# Designing a nanobody against UPF0235 protein BHV28_11130

The target was UPF0235 protein BHV28_11130 from Tokpelaia: MFYREEKDGLTLFVRLTPKAAKDTIVGVEETGDGKSHLSVRIRAVPEDGKANKALIKFLAKEMKIPASAFQLAAGATARLKQLHISGHAGEIAQRFADKLK

The starting nanobody, numbered sequentially along its chain, was: DVQLVESGGGLVQPGGSLRLSCAASESIFRGGLAAWYRQGPGEQRELVAVIFSNGVKDYADSVKGRFTISRDNAKNMVYLLMSNLRPEDTAVYYCNRSSRDPWGQGTQVTVSS

Predicted complex (target, then binder):
Amino acid sequence: MFYREEKDGLTLFVRLTPKAAKDTIVGVEETGDGKSHLSVRIRAVPEDGKANKALIKFLAKEMKIPASAFQLAAGATARLKQLHISGHAGEIAQRFADKLK
Amino acid sequence: DVQLVESGGGLVQPGGSLRLSCAASESIFRGGLAAWYRQGPGEQRELVAVIFSNGVKDYADSVKGRFTISRDNAKNMVYLLMSNLRPEDTAVYYCNRSSRDPWGQGTQVTVSS
Repeated sequence: MFYREEKDGLTLFVRLTPKAAKDTIVGVEETGDGKSHLSVRIRAVPEDGKANKALIKFLAKEMKIPASAFQLAAGATARLKQLHISGHAGEIAQRFADKLK
Repeated sequence: DVQLVESGGGLVQPGGSLRLSCAASESIFRGGLAAWYRQGPGEQRELVAVIFSNGVKDYADSVKGRFTISRDNAKNMVYLLMSNLRPEDTAVYYCNRSSRDPWGQGTQVTVSS
């Protein structure tokens, strides 16, 4: 599962590729242990949290969810990240799934 | 007022199969996801399978390859086909669209020799 439900929203599991040619949602990818992540490519450089901020800005725009609803819960310096998104978990998850076609 | 009625549970031997059904009020799954959850003895309720409105499916790692979620929008039904059942799958199974929404009574699945 590329996300986990929380009482007040969901935790999104993301694999971030910075310094890409364009910002894009690639799809859901499995790692070698069978765990799923949403693969996202971002143009921003990885330094000084720039890629993290750009990731949140990009996803907020694509999902039409306020950026203030997003919080980096884990992986500040890692390619594998956890984003907490406040709101109705089912509605948020559906918005991400709509981009997977 | 949302009404969810889970059925199809029972006692089954390890390696067996069961098909769970979820009857829901007409509007709960329209345009959105449907999901199955389970709660084992002394455990927290966990998300097991999800089917999105566009037909995309996802599963908990523990059930991948053994469970299949499906939906019939014309009948407002959601299903969970469980194959190769294990004792660890013993739980009360619930359908819903989110853990924040009201729960039905669930249906008991017991996997034991």

All structures and outcomes described here were predicted by a structural model and, though plausible, were never measured.

## Contacts with the target's helix and N-terminus

The first design swapped two nanobody residues, G32T in CDR1 and S98R in CDR3. G32 had only grazed target Q94, and S98 target E5, H88 and G90. The swaps were predicted to reduce affinity relative to the start. No reliable pose emerged, so the cause was unclear, though larger side chains may have crowded these spots.

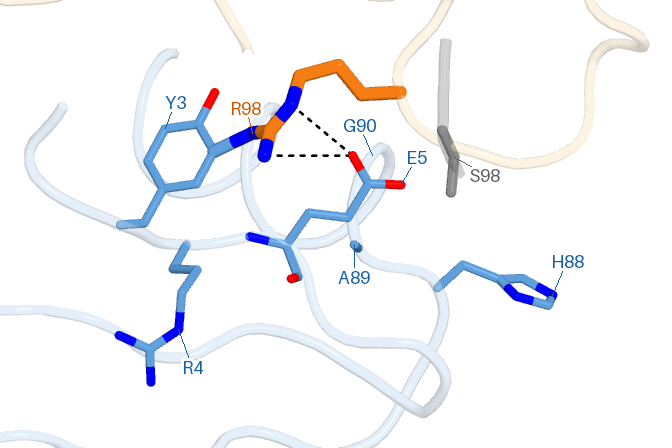
S98R is shown near target E5, H88 and G90, with the old side chain gray, the new one orange and target residues blue. Each close-up shows one of several predicted models, with close polar atoms joined by dashes; the text goes by what most predictions agree on, which may be fewer bonds.

Next, S98R was paired with F52R in CDR2, where F52 had rested against target F2, Y3, A93, Q94 and A97. The computed outcome for binding was a steep decline. The nanobody could not be placed with confidence, plausibly because charged arginine was a poor substitute for a ring on this largely nonpolar patch.

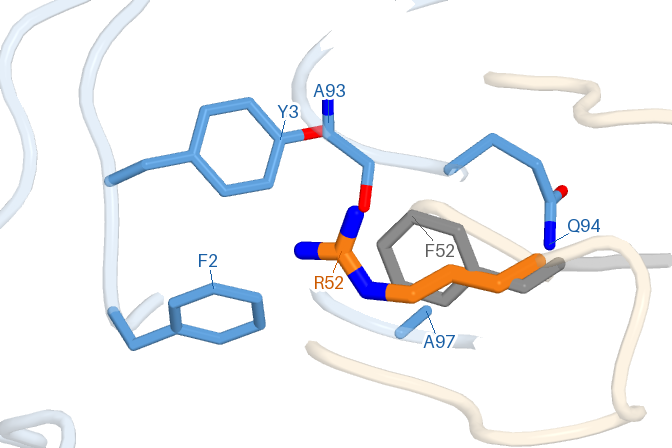
F52R is shown with target F2, Y3, A93, Q94 and A97.

V50W and N54Q both altered CDR2, where V50 had touched target M1 and N54 had hydrogen-bonded to the backbone of target A97. In this variant, the modelled bond with the target was far weaker than at the start. The pose was uncertain; tryptophan may have been too bulky, or glutamine too long for the hydrogen bond.

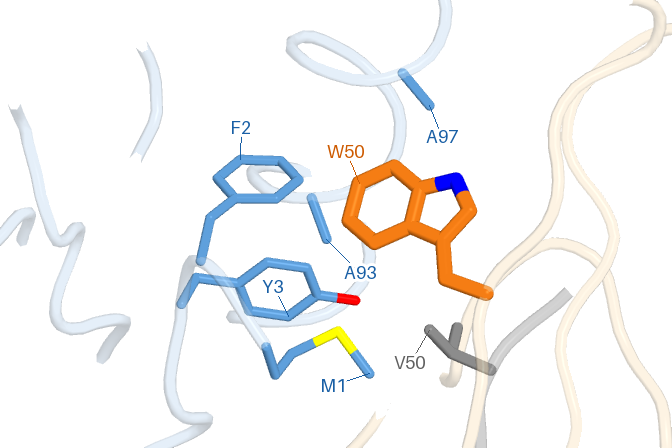
V50W is shown beside target M1, F2 and Y3.

Another design combined G32S, beside target Q94, with V50Y, at the contact with target M1. For predicted binding, the pair was strongly detrimental. No dependable complex formed in the model, again hinting at limited room around position 50, although neither swap was tested alone.

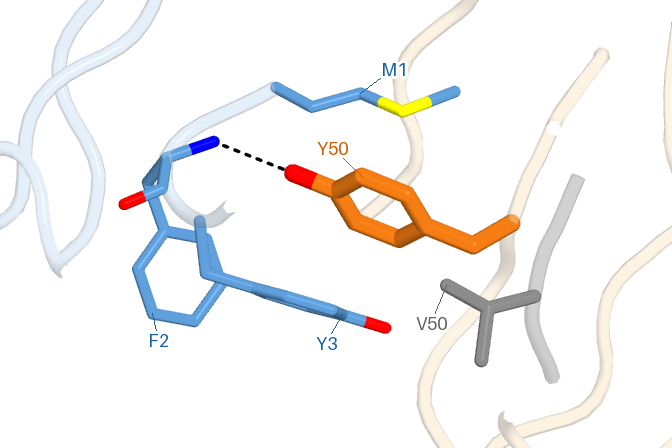
V50Y is shown with target M1, F2 and Y3.

## CDR2 and its neighbours

V56I changed a CDR2 valine that had made no lasting contact with the target. After this swap, the binder was predicted to hold on more tightly than the starting design. I56 reached target L100 and K101, suggesting that one extra carbon bridged a gap to the nonpolar parts of these C-terminal side chains. This became the best design so far, and V56I was carried forward.

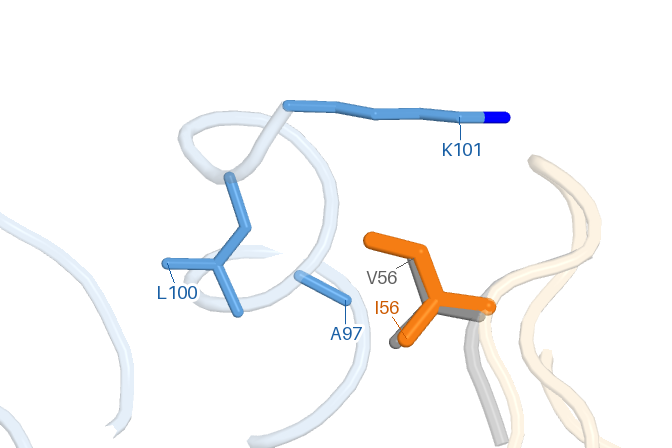
V56I is shown near target A97, L100 and K101.

F52G and S53E came next. F52 had lain against target F2, A93, Q94 and A97, while S53 had hydrogen-bonded to target Q94 through both backbone and side chain. The binder ended up binding far worse in the model, with no trustworthy pose. Losing the ring probably left a hollow, and glutamate may have disturbed the hydrogen bonds.

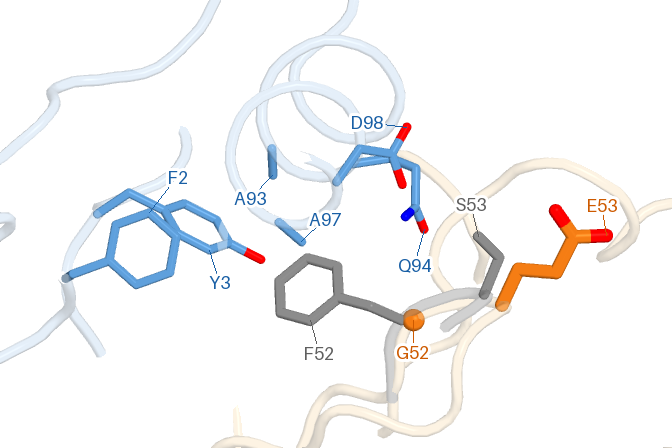
F52G and S53E are shown with target F2, A93, Q94 and A97.

G31L replaced a CDR1 glycine that had brushed target Q94, and D58E lengthened a CDR2 side chain lying against target M1. These swaps greatly reduced predicted affinity. With the pose unresolved, no contacts were available to explain why.

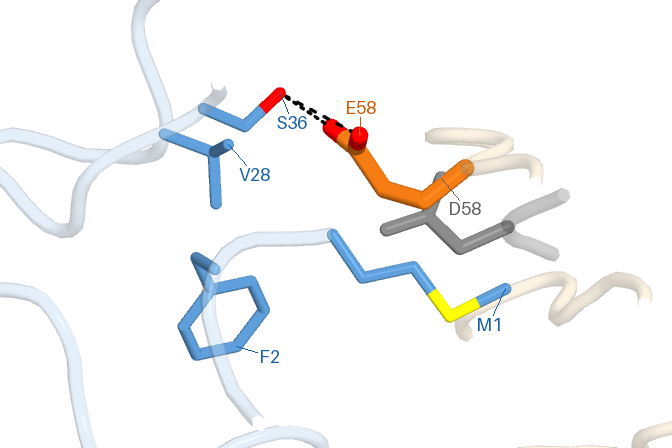
D58E is shown near target M1, F2, V28 and S36.

Two changes were then made around target Q94: G32A at a glancing contact and S53H at the hydrogen-bonding serine. The expected outcome for binding was a decline. A32 still only skimmed that glutamine, while H53 kept the backbone hydrogen bond but lost the side-chain one. The missing serine hydroxyl was the likelier cause, though it was not isolated.

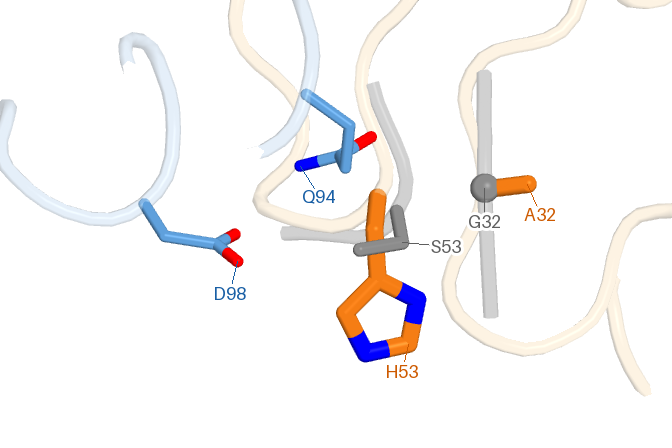
S53H and G32A are shown with target Q94 and D98.

F52V shrank the side chain covering target F2, A93, Q94 and A97, while D58N removed a charge beside target M1. In this variant, the computed association was much weaker than in the best design so far. No clear binding mode appeared. Valine, though nonpolar, may have been too small to replace the ring, and the lost charge could also have mattered.

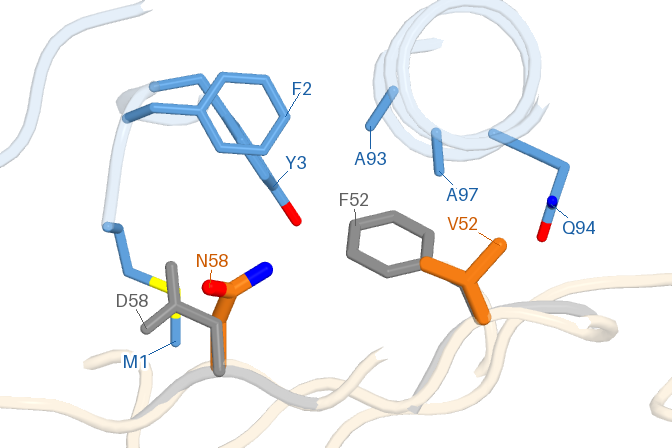
F52V and D58N are shown with target M1, F2, A93, Q94 and A97.

V50L and S53Y enlarged the residues that had touched target M1 and hydrogen-bonded to target Q94, respectively. For modelled binding, the combination was highly detrimental. The nanobody's position was left in doubt, perhaps because one or both sites needed a compact side chain.

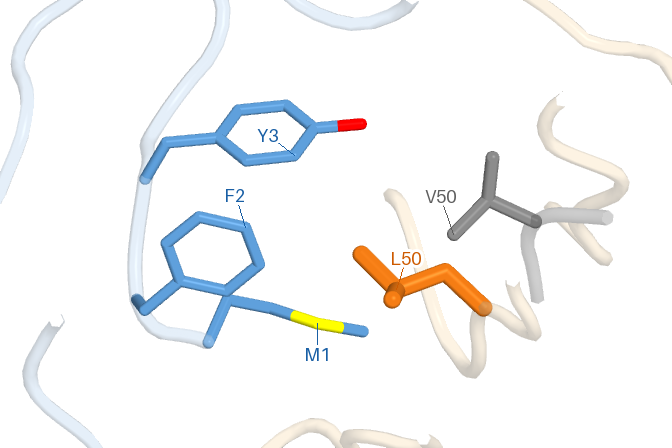
V50L is shown beside target M1, F2 and Y3.

V50F put a ring at the contact with target M1, and S98Y put another where serine had skimmed target E5, H88, A89 and G90. After these swaps, the binder was expected to hold on far more loosely than the best design so far. There was no convincing pose, and crowding by either ring was a reasonable guess.

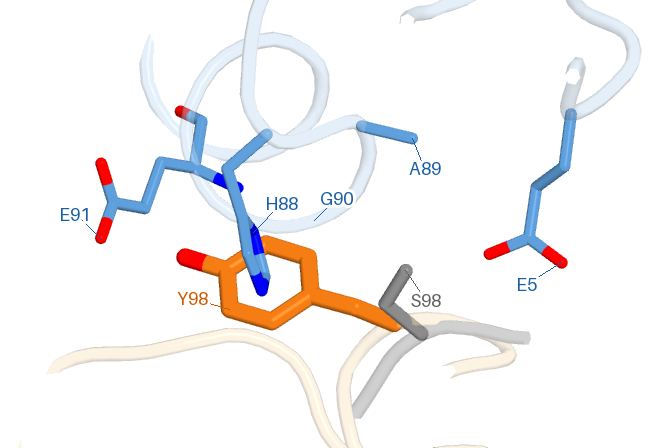
S98Y is shown with target E5, H88, A89 and G90.

## CDR3 and the region around target E5

S99I replaced a CDR3 serine whose backbone and side chain had both hydrogen-bonded to target E5. The binder ended up with predicted binding about as good as before, and the swap was not kept. I99 retained the backbone bond and leaned against the same glutamate, so new packing apparently offset the lost hydroxyl.

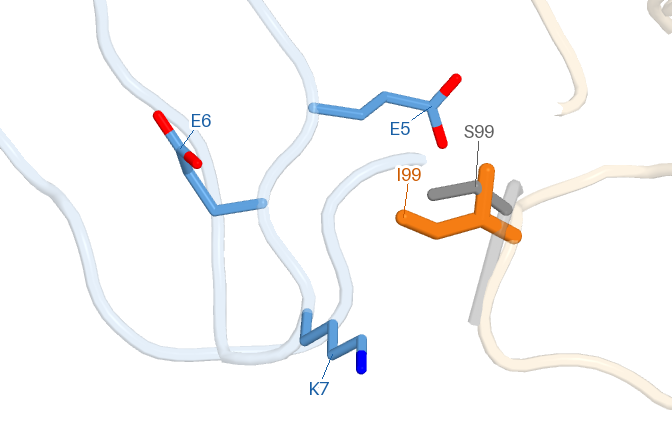
S99I is shown near target E5, E6 and K7.

L33E and S98D introduced two acids. In CDR1, L33 had touched target G90 and made a backbone hydrogen bond to target Q94, while S98 had lightly met target E5, H88, A89 and G90. The swaps sharply reduced computed affinity. No pose was credible, possibly because target E5 and E91 repelled the new charges, or because burying them was costly.

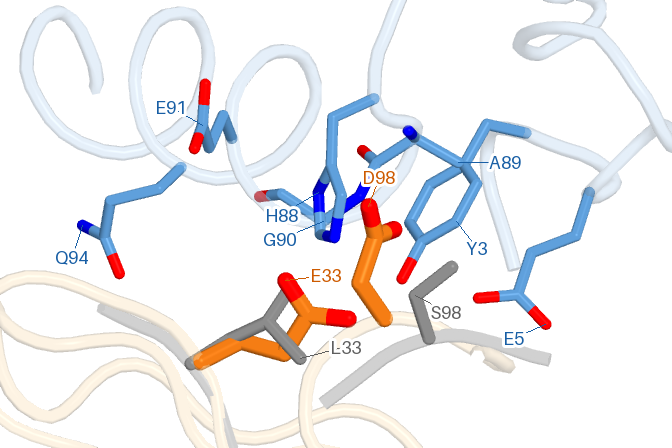
L33E and S98D are shown with target E5, G90, E91 and Q94.

S99I was tried again at the contact with target E5, now with R100S, which removed a CDR3 arginine hydrogen-bonded to the backbone of target G87. The predicted outcome for binding was an improvement. I99 kept its backbone bond and lay against target E5 and E6, S100 grazed target K7 and H88, and nanobody D101 gained contact with target H88. Since S99I alone had been neutral, R100S made the difference, by itself or together with I99. Removing a long, positive side chain near target K7 may have let the loop settle. Both swaps joined V56I in the best design so far.

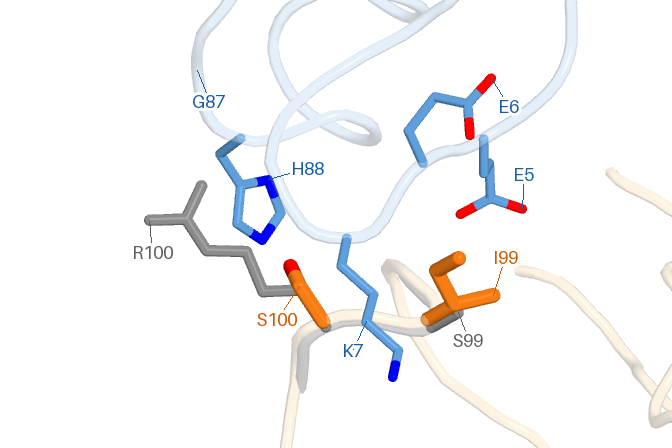
S99I and R100S are shown with target E5, E6, K7, G87 and H88.

## Around the ends of the target's C-terminal helix

F52N made the contact with target Y3, A93, Q94 and A97 polar, while I56L reshaped the side chain touching target L100. In this variant, the bond with the target was predicted to be far weaker than in the best design so far. The model offered no firm pose; a small amide probably could not stand in for the ring.

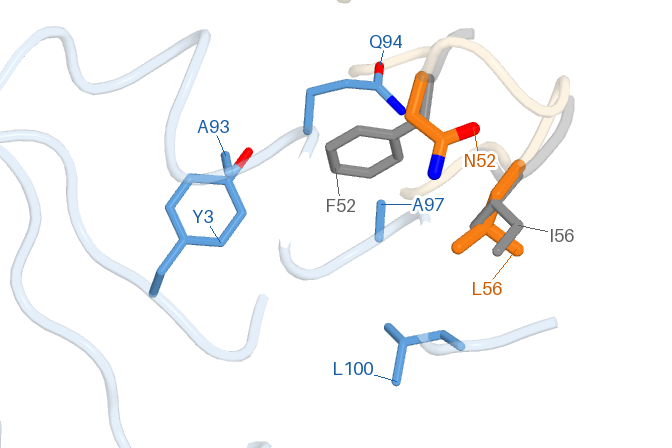
F52N and I56L are shown with target Y3, A93, Q94, A97 and L100.

S100H enlarged the serine that had only brushed target K7 and H88. For computed binding, the swap was neutral, and serine stayed. H100 hydrogen-bonded to the backbones of target E6, K7 and A89 and nestled against target K7, G9, H88 and A89, but nanobody I99 lost contact with target E6. That loss, or the cost of stripping water from polar groups, may have cancelled the gains.

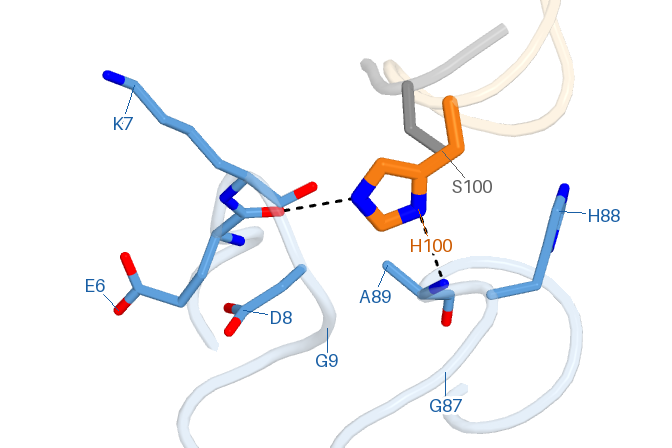
S100H is shown among target E6, K7, G9, H88 and A89.

N54R was combined with R97T in CDR3. N54 had hydrogen-bonded to the backbone of target A97, and R97 had made faint contact with target E5, H88 and G90. Afterwards, the modelled binder held on much more loosely than the best design so far. R54 lay against target K101 without the old bond, and T97 had no stable contact. Elsewhere, nanobody L47 gained target Y3 and nanobody D101 lost target H88. This suggested a shifted interface, which either swap could have caused.

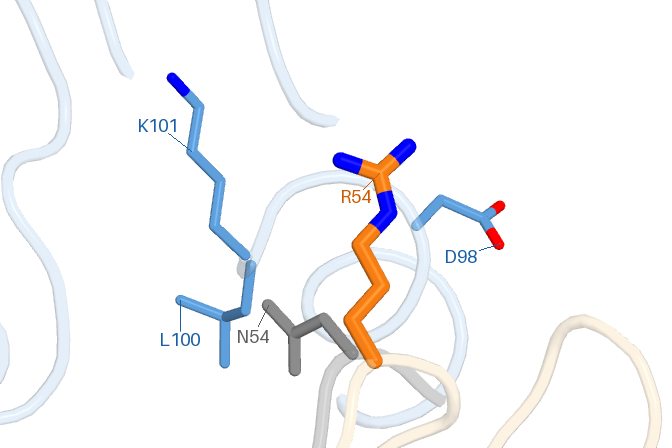
N54R is shown near target D98, L100 and K101.

I56L was then tested alone at the contact with target L100. The binder ended up binding about as well as before in the prediction, and isoleucine stayed. L56 touched the same target leucine, so either nonpolar shape seemed adequate. This also pointed to F52N as the source of the earlier pair's decline.

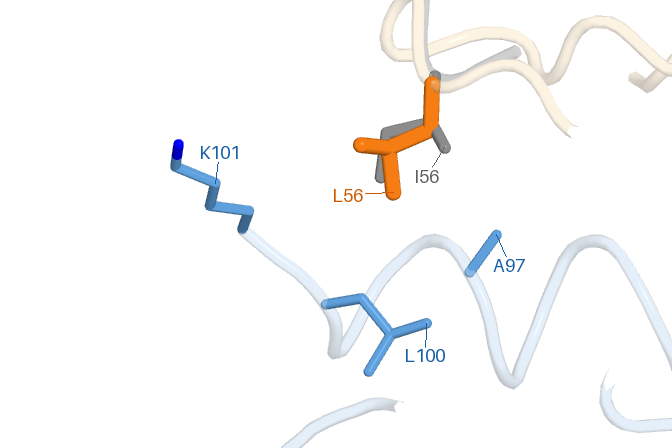
I56L is shown with target A97, L100 and K101.

G32Y and L33P changed adjacent CDR1 residues. G32 had grazed target Q94, while L33 had touched target G90 and hydrogen-bonded through its backbone to target Q94. The swaps enhanced predicted affinity, and both were kept. Y32 rested on target H88 and E91, and P33 on target G90 and Q94, without the backbone bond. Proline may have stiffened the loop while tyrosine covered new surface, but their contributions were not separated.

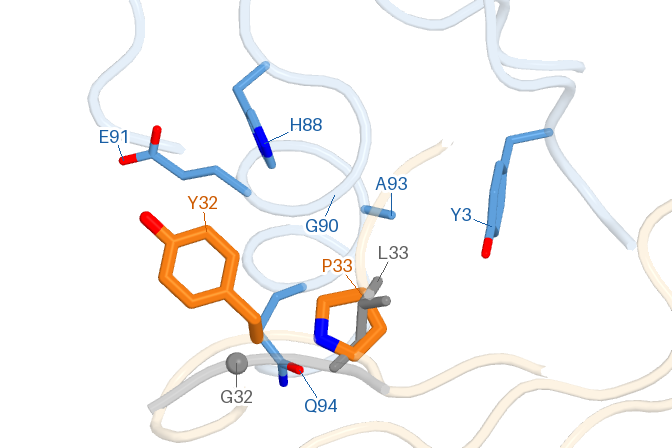
L33P and G32Y are shown with target H88, G90, E91 and Q94.

## The whole interface

The best design overall carried G32Y, L33P, V56I, S99I and R100S. It had a confidently modelled interface and was predicted to bind far better than the start.

Its sequence was: DVQLVESGGGLVQPGGSLRLSCAASESIFRGYPAAWYRQGPGEQRELVAVIFSNGIKDYADSVKGRFTISRDNAKNMVYLLMSNLRPEDTAVYYCNRSISDPWGQGTQVTVSS

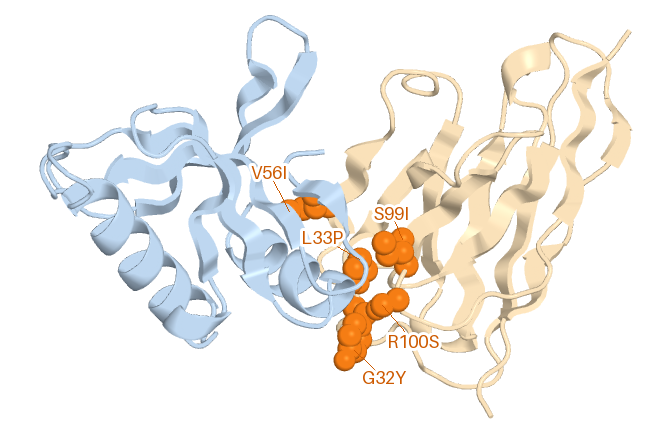
The final complex is shown with the target pale blue, the binder pale orange and side chains that differ from the start as orange spheres.

The predictions favored a CDR2 built around aromatic F52, which covered target Y3, A93, Q94 and A97. Beside it, they favored short polar residues, with S53 hydrogen-bonding to target Q94 and N54 to the backbone of target A97. Nanobody position 56 did best with a nonpolar side chain long enough to reach target L100, either isoleucine or leucine. Nanobody L47, V50 and D58 surrounded target M1, and framework Y37 hydrogen-bonded to target E5.

In CDR1, the favored pair was Y32 with P33, against the start of the target's helix. In CDR3, it was I99 against target E5 and E6, with serine or histidine rather than arginine at position 100. In the final model, nanobody S98 also hydrogen-bonded to the backbone of target G90, and nanobody D101 to target H88.

The predictions disfavored designs that replaced nanobody F52, enlarged V50, S53 or N54, altered D58, placed an acid at position 33, or added bulk or charge at position 98. These warnings all came from paired swaps, so they were firmest where the pattern recurred: the model consistently preferred designs that kept the ring at 52 and compact side chains at 50, 53 and 98.